# Nanobody substitutions against a bacterial polymerase nucleotidyl transferase domain-containing protein

Target, the polymerase nucleotidyl transferase domain-containing protein: MDRARTLKLLREHMPTLTDEYGVRSLALFGSMSRDEARDDSDIDILVSFDGPATSARYFGAQFYLEDLLGHAVDLVTDKALRPELKVYVEREALSV

Starting nanobody, numbered sequentially: QVQLVESGGALVQPGGSLRLSCAASGFTDNLNAGRWYRQAPGKEREWVAAIAPITGRPTYEDSVKGRFTISRDDARNTVYLQMNSLKPEDTAVYYCAAQTPEEDDDGEVTGVYVHWGQGTQVTVSS

Co-folded model of the target and the binder:
Amino acid sequence: MDRARTLKLLREHMPTLTDEYGVRSLALFGSMSRDEARDDSDIDILVSFDGPATSARYFGAQFYLEDLLGHAVDLVTDKALRPELKVYVEREALSV
Amino acid sequence: QVQLVESGGALVQPGGSLRLSCAASGFTDNLNAGRWYRQAPGKEREWVAAIAPITGRPTYEDSVKGRFTISRDDARNTVYLQMNSLKPEDTAVYYCAAQTPEEDDDGEVTGVYVHWGQGTQVTVSS
């Protein structure tokens, strides 16, 4: 799965992610954002929610995205993003 | 404390079938014990399949779709991976995994900790 196809799928499915799981925004980062993903790479996604990031919202969104993309998703919230990596992630992130 | 124990790995011929089991203990309601990964020699670990903890919805990596089936028996706290039409490329150590949410003081998920079993060897060779 390449970067362009991944972004297209994510954008097409944002209404469902919003309606079902309260997703406010998504961004790709890591190897997929650089269009360097291997077939066995996890897809790194930065997420924000329109309210509390409850377990139901977090895991619901993760499984929905994994089903949509056919690949494992490493779903990261702003609170989970370590400060030493934040600069690199913000520089490379591609908004959905 | 979460413990995951895989079993069922064996040597089989191409085209054969195996059923892997992952017995889970010590997890809470939010625990996702329904993920399988594999690692072939000299390669990085790759995701194979997952089963949603509430809905039971299965998901698969593209190369195994149609050949592998993940299922769950909640009464036994066990997740299965039925592997059919096995190919030499499926040779790997298979791991089950479970996610435990990391939460902040407000109860919000800030990440996950992934628990791994010790793995079970699957070898597909004539």

All structures and outcomes here are computed predictions, not laboratory measurements.

1. Problem: The binder's R35 (CDR1) and D104 (CDR3) form salt bridges with target E66 and K79, respectively. Can R35N with D104E be regarded as beneficial? Solution: No, the pair is predicted to be detrimental, and the start remains the current lead. No reliable complex emerges, so neither the lost charge nor the longer acid can be singled out.

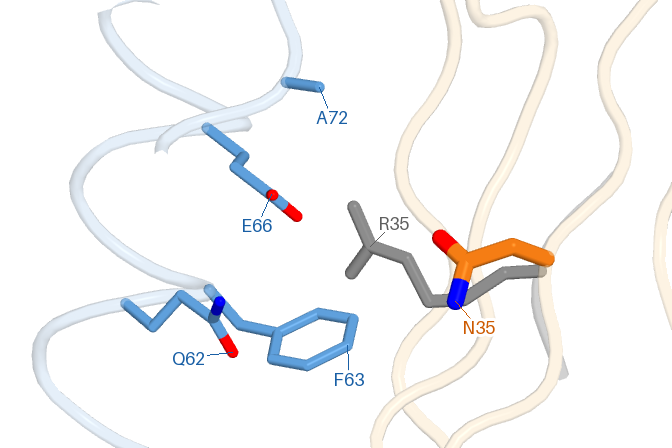
R35N near target Q62, F63 and E66, with the old side chain gray, the new one orange and target residues blue. Each close-up shows one of several predicted models, with close polar atoms joined by dashes; a bond that most other predictions lack is treated as absent in the text.

2. Problem: Binder R35 pairs with target E66, while G111 (CDR3) has no stable contact. How does binding shift, if at all, with R35I and G111A? Solution: Predicted binding hardly shifts, and the current lead stays. Neither new residue holds a contact, though binder E108 now packs against target K79. The E66 salt bridge appears dispensable in this mutant.

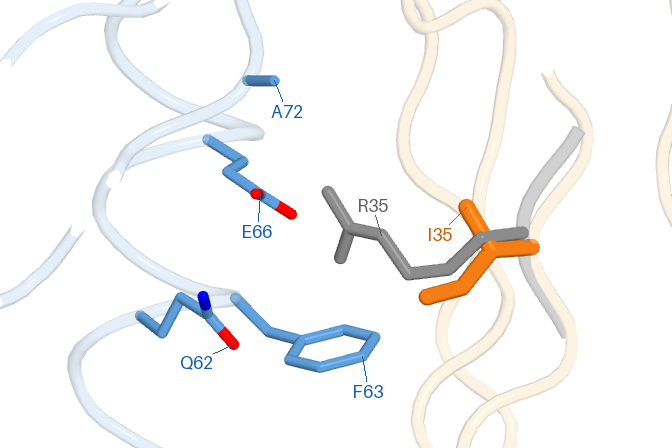
R35I beside target Q62, F63 and E66.

3. Problem: Binder N32 (CDR1) grazes target F63, and V112 (CDR3) rests against the target's helical Y58 and F59. How would a mutant carrying N32L and V112W fare? Solution: It is expected to fare worse than the current lead. Its placement is uncertain; tryptophan may be too bulky beside those rings, though N32L could contribute.

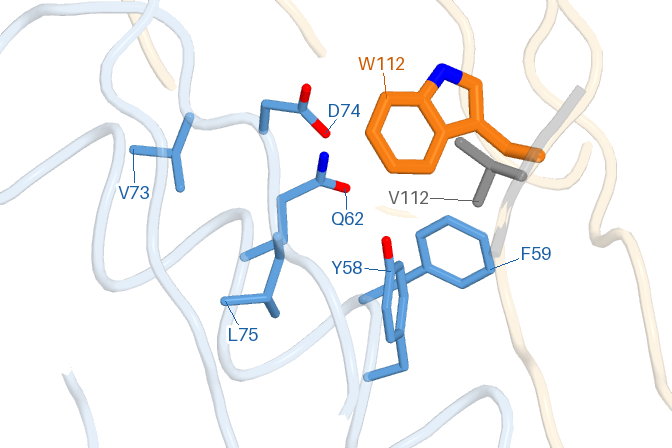
V112W near target Y58, F59 and Q62.

4. Problem: In CDR3, V109 shares a backbone hydrogen bond with target A53 and touches S55 and Y58, while binder T110 meets target K79 and A80. Would V109I with T110V strengthen the grip? Solution: No, modelled binding stays roughly level, and neither is kept. I109 adds target T54, and V110 loses A80. Binder R35 gains target Q62 and F63, while V112 loses F59. The backbone bond survives, which may explain the tolerance.

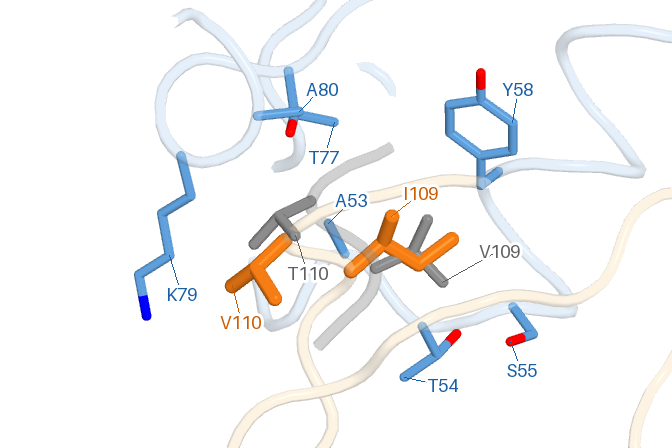
V109I and T110V among target A53, T54, Y58, K79 and A80.

5. Problem: Binder R35 bridges to target E66, and E103 (CDR3) only brushes target S55. Can I order R35G with E103D without expecting to lose binding? Solution: No, binding is predicted to drop. No dependable arrangement is found. Since isoleucine was tolerated at 35, glycine's flexibility is a likelier cause than lost charge, but E103D cannot be excluded.

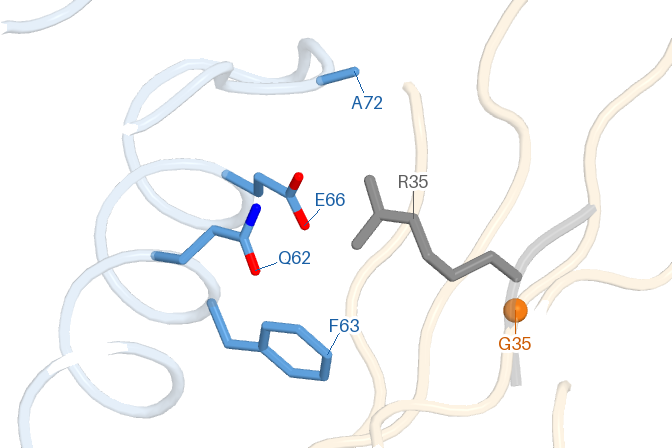
R35G near target Q62, F63 and E66.

6. Problem: In CDR2, A52 lies against target F63 and T59 against target D67. Characterise the outcome of A52F with T59R. Solution: Predicted binding is impaired. The mutant has no convincing placement. Arginine could in principle pair with D67, but either enlarged side chain may crowd the target helix.

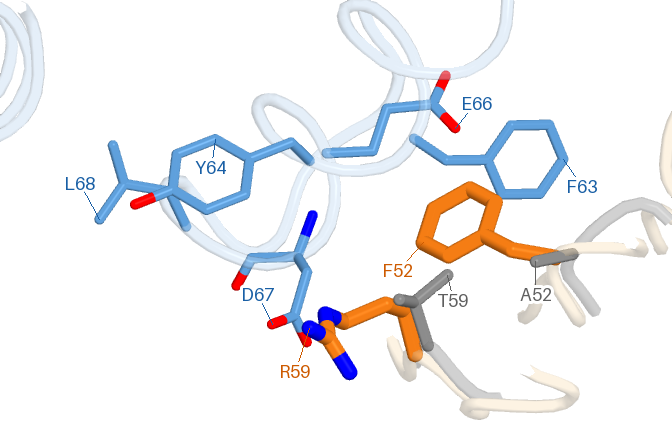
T59R and A52F, laid onto the earlier design's pose, near target F63, E66 and D67.

7. Problem: Binder A52 touches target F63, and D104 pairs with target K79. Can A52L with D104Y be considered beneficial? Solution: No, the computed effect is detrimental. The new contacts cannot be read reliably; crowding at F63 and loss of the charge facing K79 are both plausible causes.

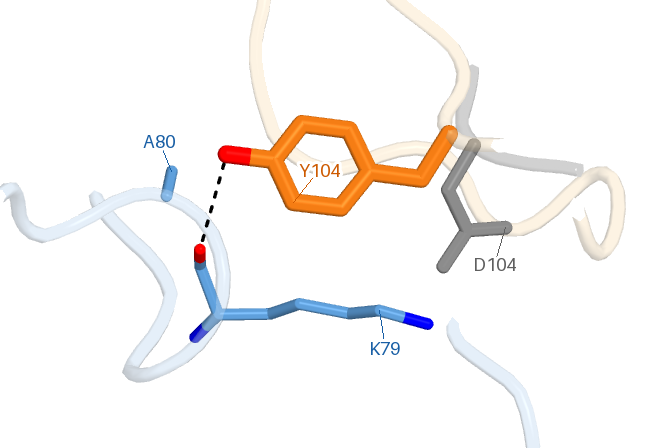
D104Y beside target K79 and A80.

8. Problem: Binder T110 contacts target K79 and A80, while G111 has no regular partner. How does binding shift with T110I and G111D? Solution: It shows no clear predicted shift, so the current lead stands. I110 keeps K79 but loses A80, D111 forms a salt bridge with target R82, and binder I54 reaches target A56. An exposed salt bridge may add little, because its charges must shed water.

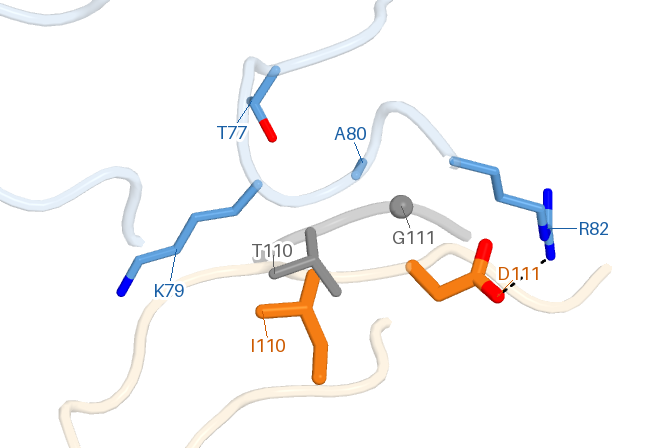
T110I and G111D near target K79, A80 and R82.

9. Problem: Binder E108 (CDR3) touches target P52 and bridges to K79, while T110 meets target K79 and A80. Were the binder to carry E108R and T110R, how would it fare? Solution: Worse than the current lead, by prediction. No trustworthy complex results, perhaps because two arginines repel the positive K79 where an acid once attracted it.

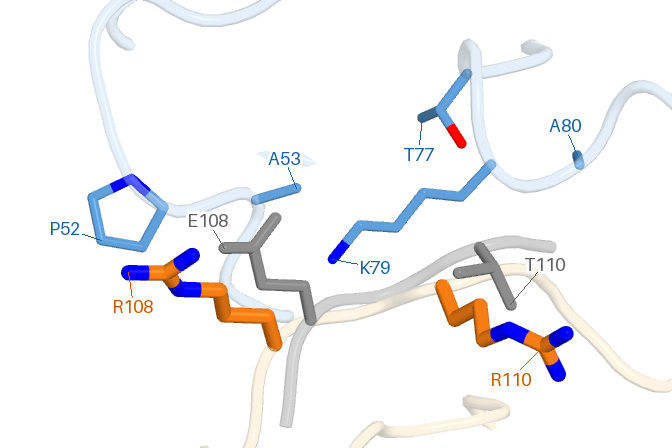
T110R and E108R near target P52, K79 and A80.

10. Problem: Binder N32 lightly touches target F63, and P53 (CDR2) sits against the same ring. Would N32Y with P53Y strengthen the grip? Solution: Yes, predicted binding strengthens, and this mutant becomes the current lead. Y32 lies against target S55 and F59, while Y53 has no lasting contact. Binder A33 gains target F63, and binder R57 hydrogen-bonds to target Y21. Aromatic packing by Y32 may help, but the substitutions are not tested separately.

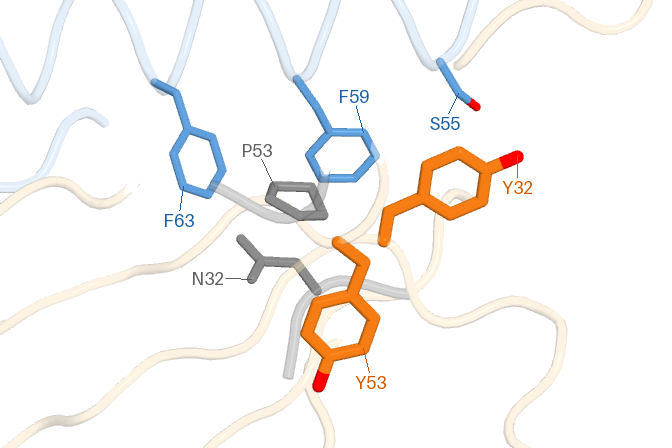
N32Y and P53Y with target S55, F59 and F63.

11. Problem: Binder Y53 lacks a stable partner, and P101 (CDR3) touches target F59. Can I order Y53P with P101A without expecting a loss? Solution: Yes, binding is predicted to improve, and both enter the current lead. Binder P53, A101 and A33 all meet F59, and R35 and Q99 hydrogen-bond to target Q62. Binder Y32 loses target S55 and F59, and framework D62 loses its packing against target G70. Relocating a rigid proline may let the loops settle differently around F59.

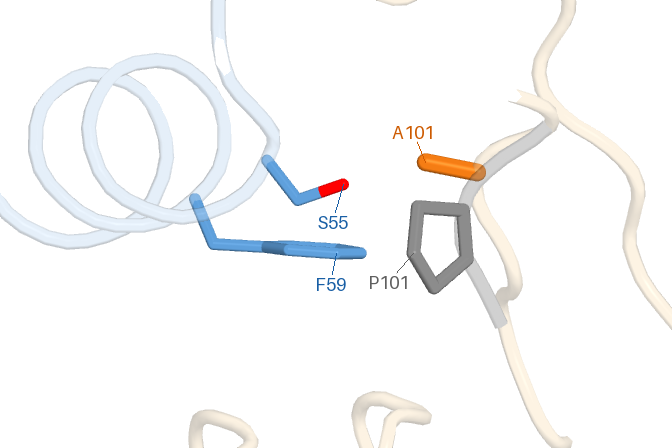
P101A beside target S55 and F59.

12. Problem: Binder A52 contacts target F63, while E108 lies against target P52 and forms a salt bridge with K79. Characterise the outcome of A52L with E108F. Solution: Modelled binding is severely impaired. The binder cannot be placed with confidence. As in mutant 7, added bulk at 52 accompanies the loss of an acid facing K79, and either could be responsible.

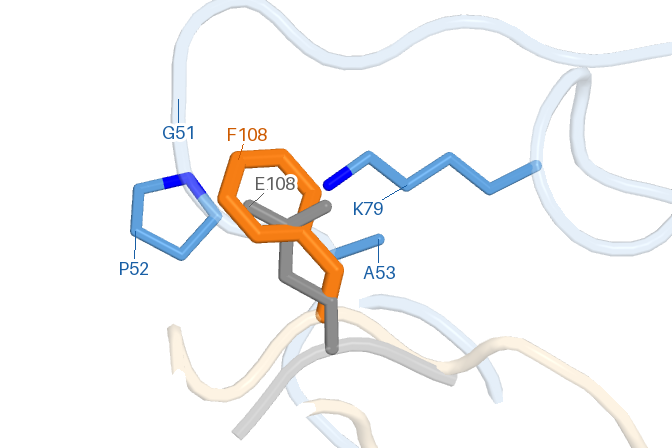
E108F near target P52, A53 and K79.

13. Problem: In CDR3, V112 touches target Y58, and V114 has no consistent contact. Can V112I with V114F be regarded as beneficial? Solution: Yes, the pair is predicted to be beneficial and joins the current lead. I112 still meets Y58, F114 has no steady partner, and binder D62 regains its packing against target G70. These small contact changes do not clearly explain the gain.

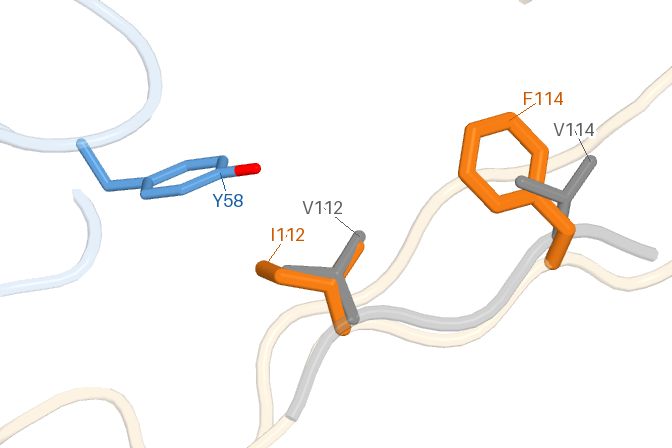
V112I and V114F with target Y58.

14. Problem: Binder A52 rests against target F63, while Q99 (CDR3) touches target F59 and hydrogen-bonds to Q62. How does binding shift with A52F and Q99T? Solution: Predicted binding shifts sharply downward. No credible complex forms. Crowding at 52 is again a suspect, although the shorter threonine may also fail to reach Q62.

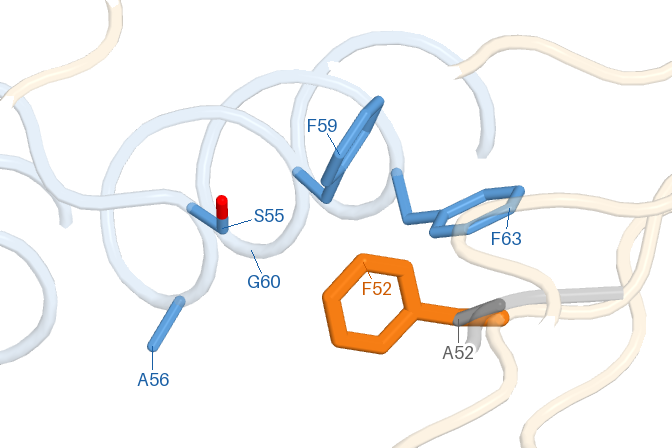
A52F near target F59, G60 and F63.

15. Problem: Binder A101 meets target F59, while V109 bonds to the backbone of target A53 and touches T54 and S55. How would a mutant with A101P and V109I fare? Solution: It is expected to be on par with the current lead, which stays. Those contacts persist and I109 adds target Y58, but binder E103 loses its hydrogen bond to the S55 backbone. The gain and loss may offset each other.

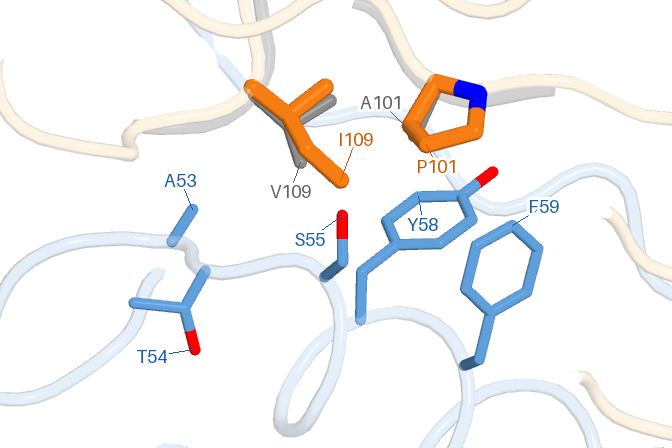
V109I and A101P among target A53, T54, S55, Y58 and F59.

16. Problem: In CDR2, R57 hydrogen-bonds to target Y21, lies against Y64 and bridges to D67; binder T59 touches target F63, E66 and D67. Would R57V with T59H strengthen the grip? Solution: No, the predicted grip weakens greatly. V57 merely grazes F63, and binder D62 loses both its backbone bond and its packing with target G70. H59 keeps its neighbours and adds a hydrogen bond to E66, so losing the long, charged arginine seems the likelier cause.

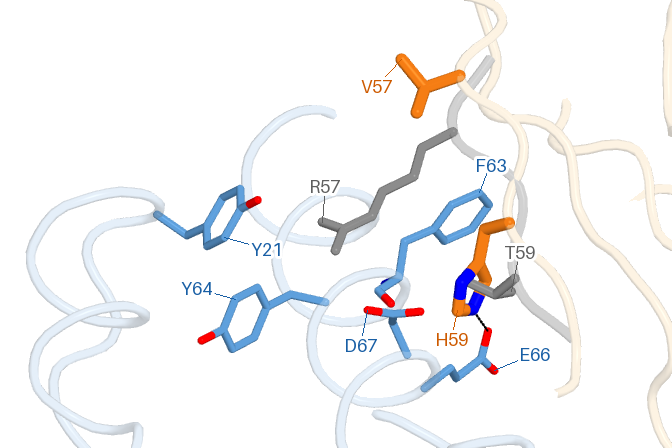
T59H and R57V near target Y21, Y64, E66 and D67.

17. Problem: Binder Q99 engages target F59 and Q62, and E103 hydrogen-bonds to target S55. Can I order Q99E with E103V without expecting to lose binding? Solution: Yes, computed binding holds steady, though neither is carried forward. The similarly shaped E99 keeps both contacts, while V103 only skims S55. Binder V109 gains target Y58, and D62 loses packing against target G70. The S55 hydrogen bonds appear nonessential.

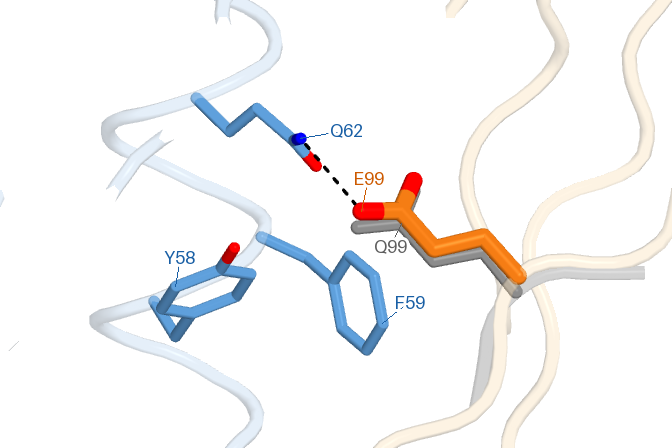
Q99E beside target Y58, F59 and Q62.

The best design overall is mutant 13, which differs from the start by N32Y, P101A, V112I and V114F. It is predicted to bind far better than the start, with moderate confidence in its interface.

Final sequence: QVQLVESGGALVQPGGSLRLSCAASGFTDNLYAGRWYRQAPGKEREWVAAIAPITGRPTYEDSVKGRFTISRDDARNTVYLQMNSLKPEDTAVYYCAAQTAEEDDDGEVTGIYFHWGQGTQVTVSS

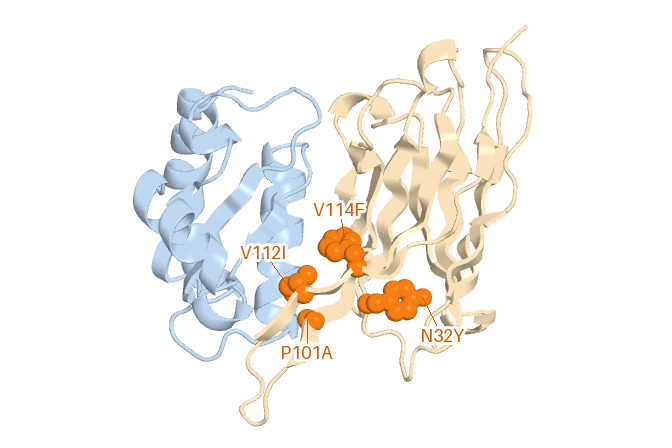
The final complex, with the target pale blue, the binder pale orange and side chains differing from the start as orange spheres.

Against this target, the predictions favor compact side chains around its helical aromatics: binder A33, A50 and A52 on F63, binder A33, P53 and A101 on F59, and a medium aliphatic such as I112 on Y58. Y32 and F114 arrive in improved mutants, but neither has a steady contact in the final complex.

Around that patch, they favor complementary polar partners: binder R57 for target Y21 and D67, the acids D104 and E108 for target K79, and glutamine or glutamate at 99 for target Q62. Valine or isoleucine at 109 preserves the backbone bond to target A53. Binder R35 pairs with target E66, although isoleucine is tolerated in the starting background. Framework E44, W47 and D62 also make contacts but are untested.

Because every substitution comes paired, the cautions are inferences. The predictions favor avoiding bulk at binder position 52, tryptophan at 112, glycine or asparagine at 35, removal of R57, and loss of acids or addition of arginines near target K79.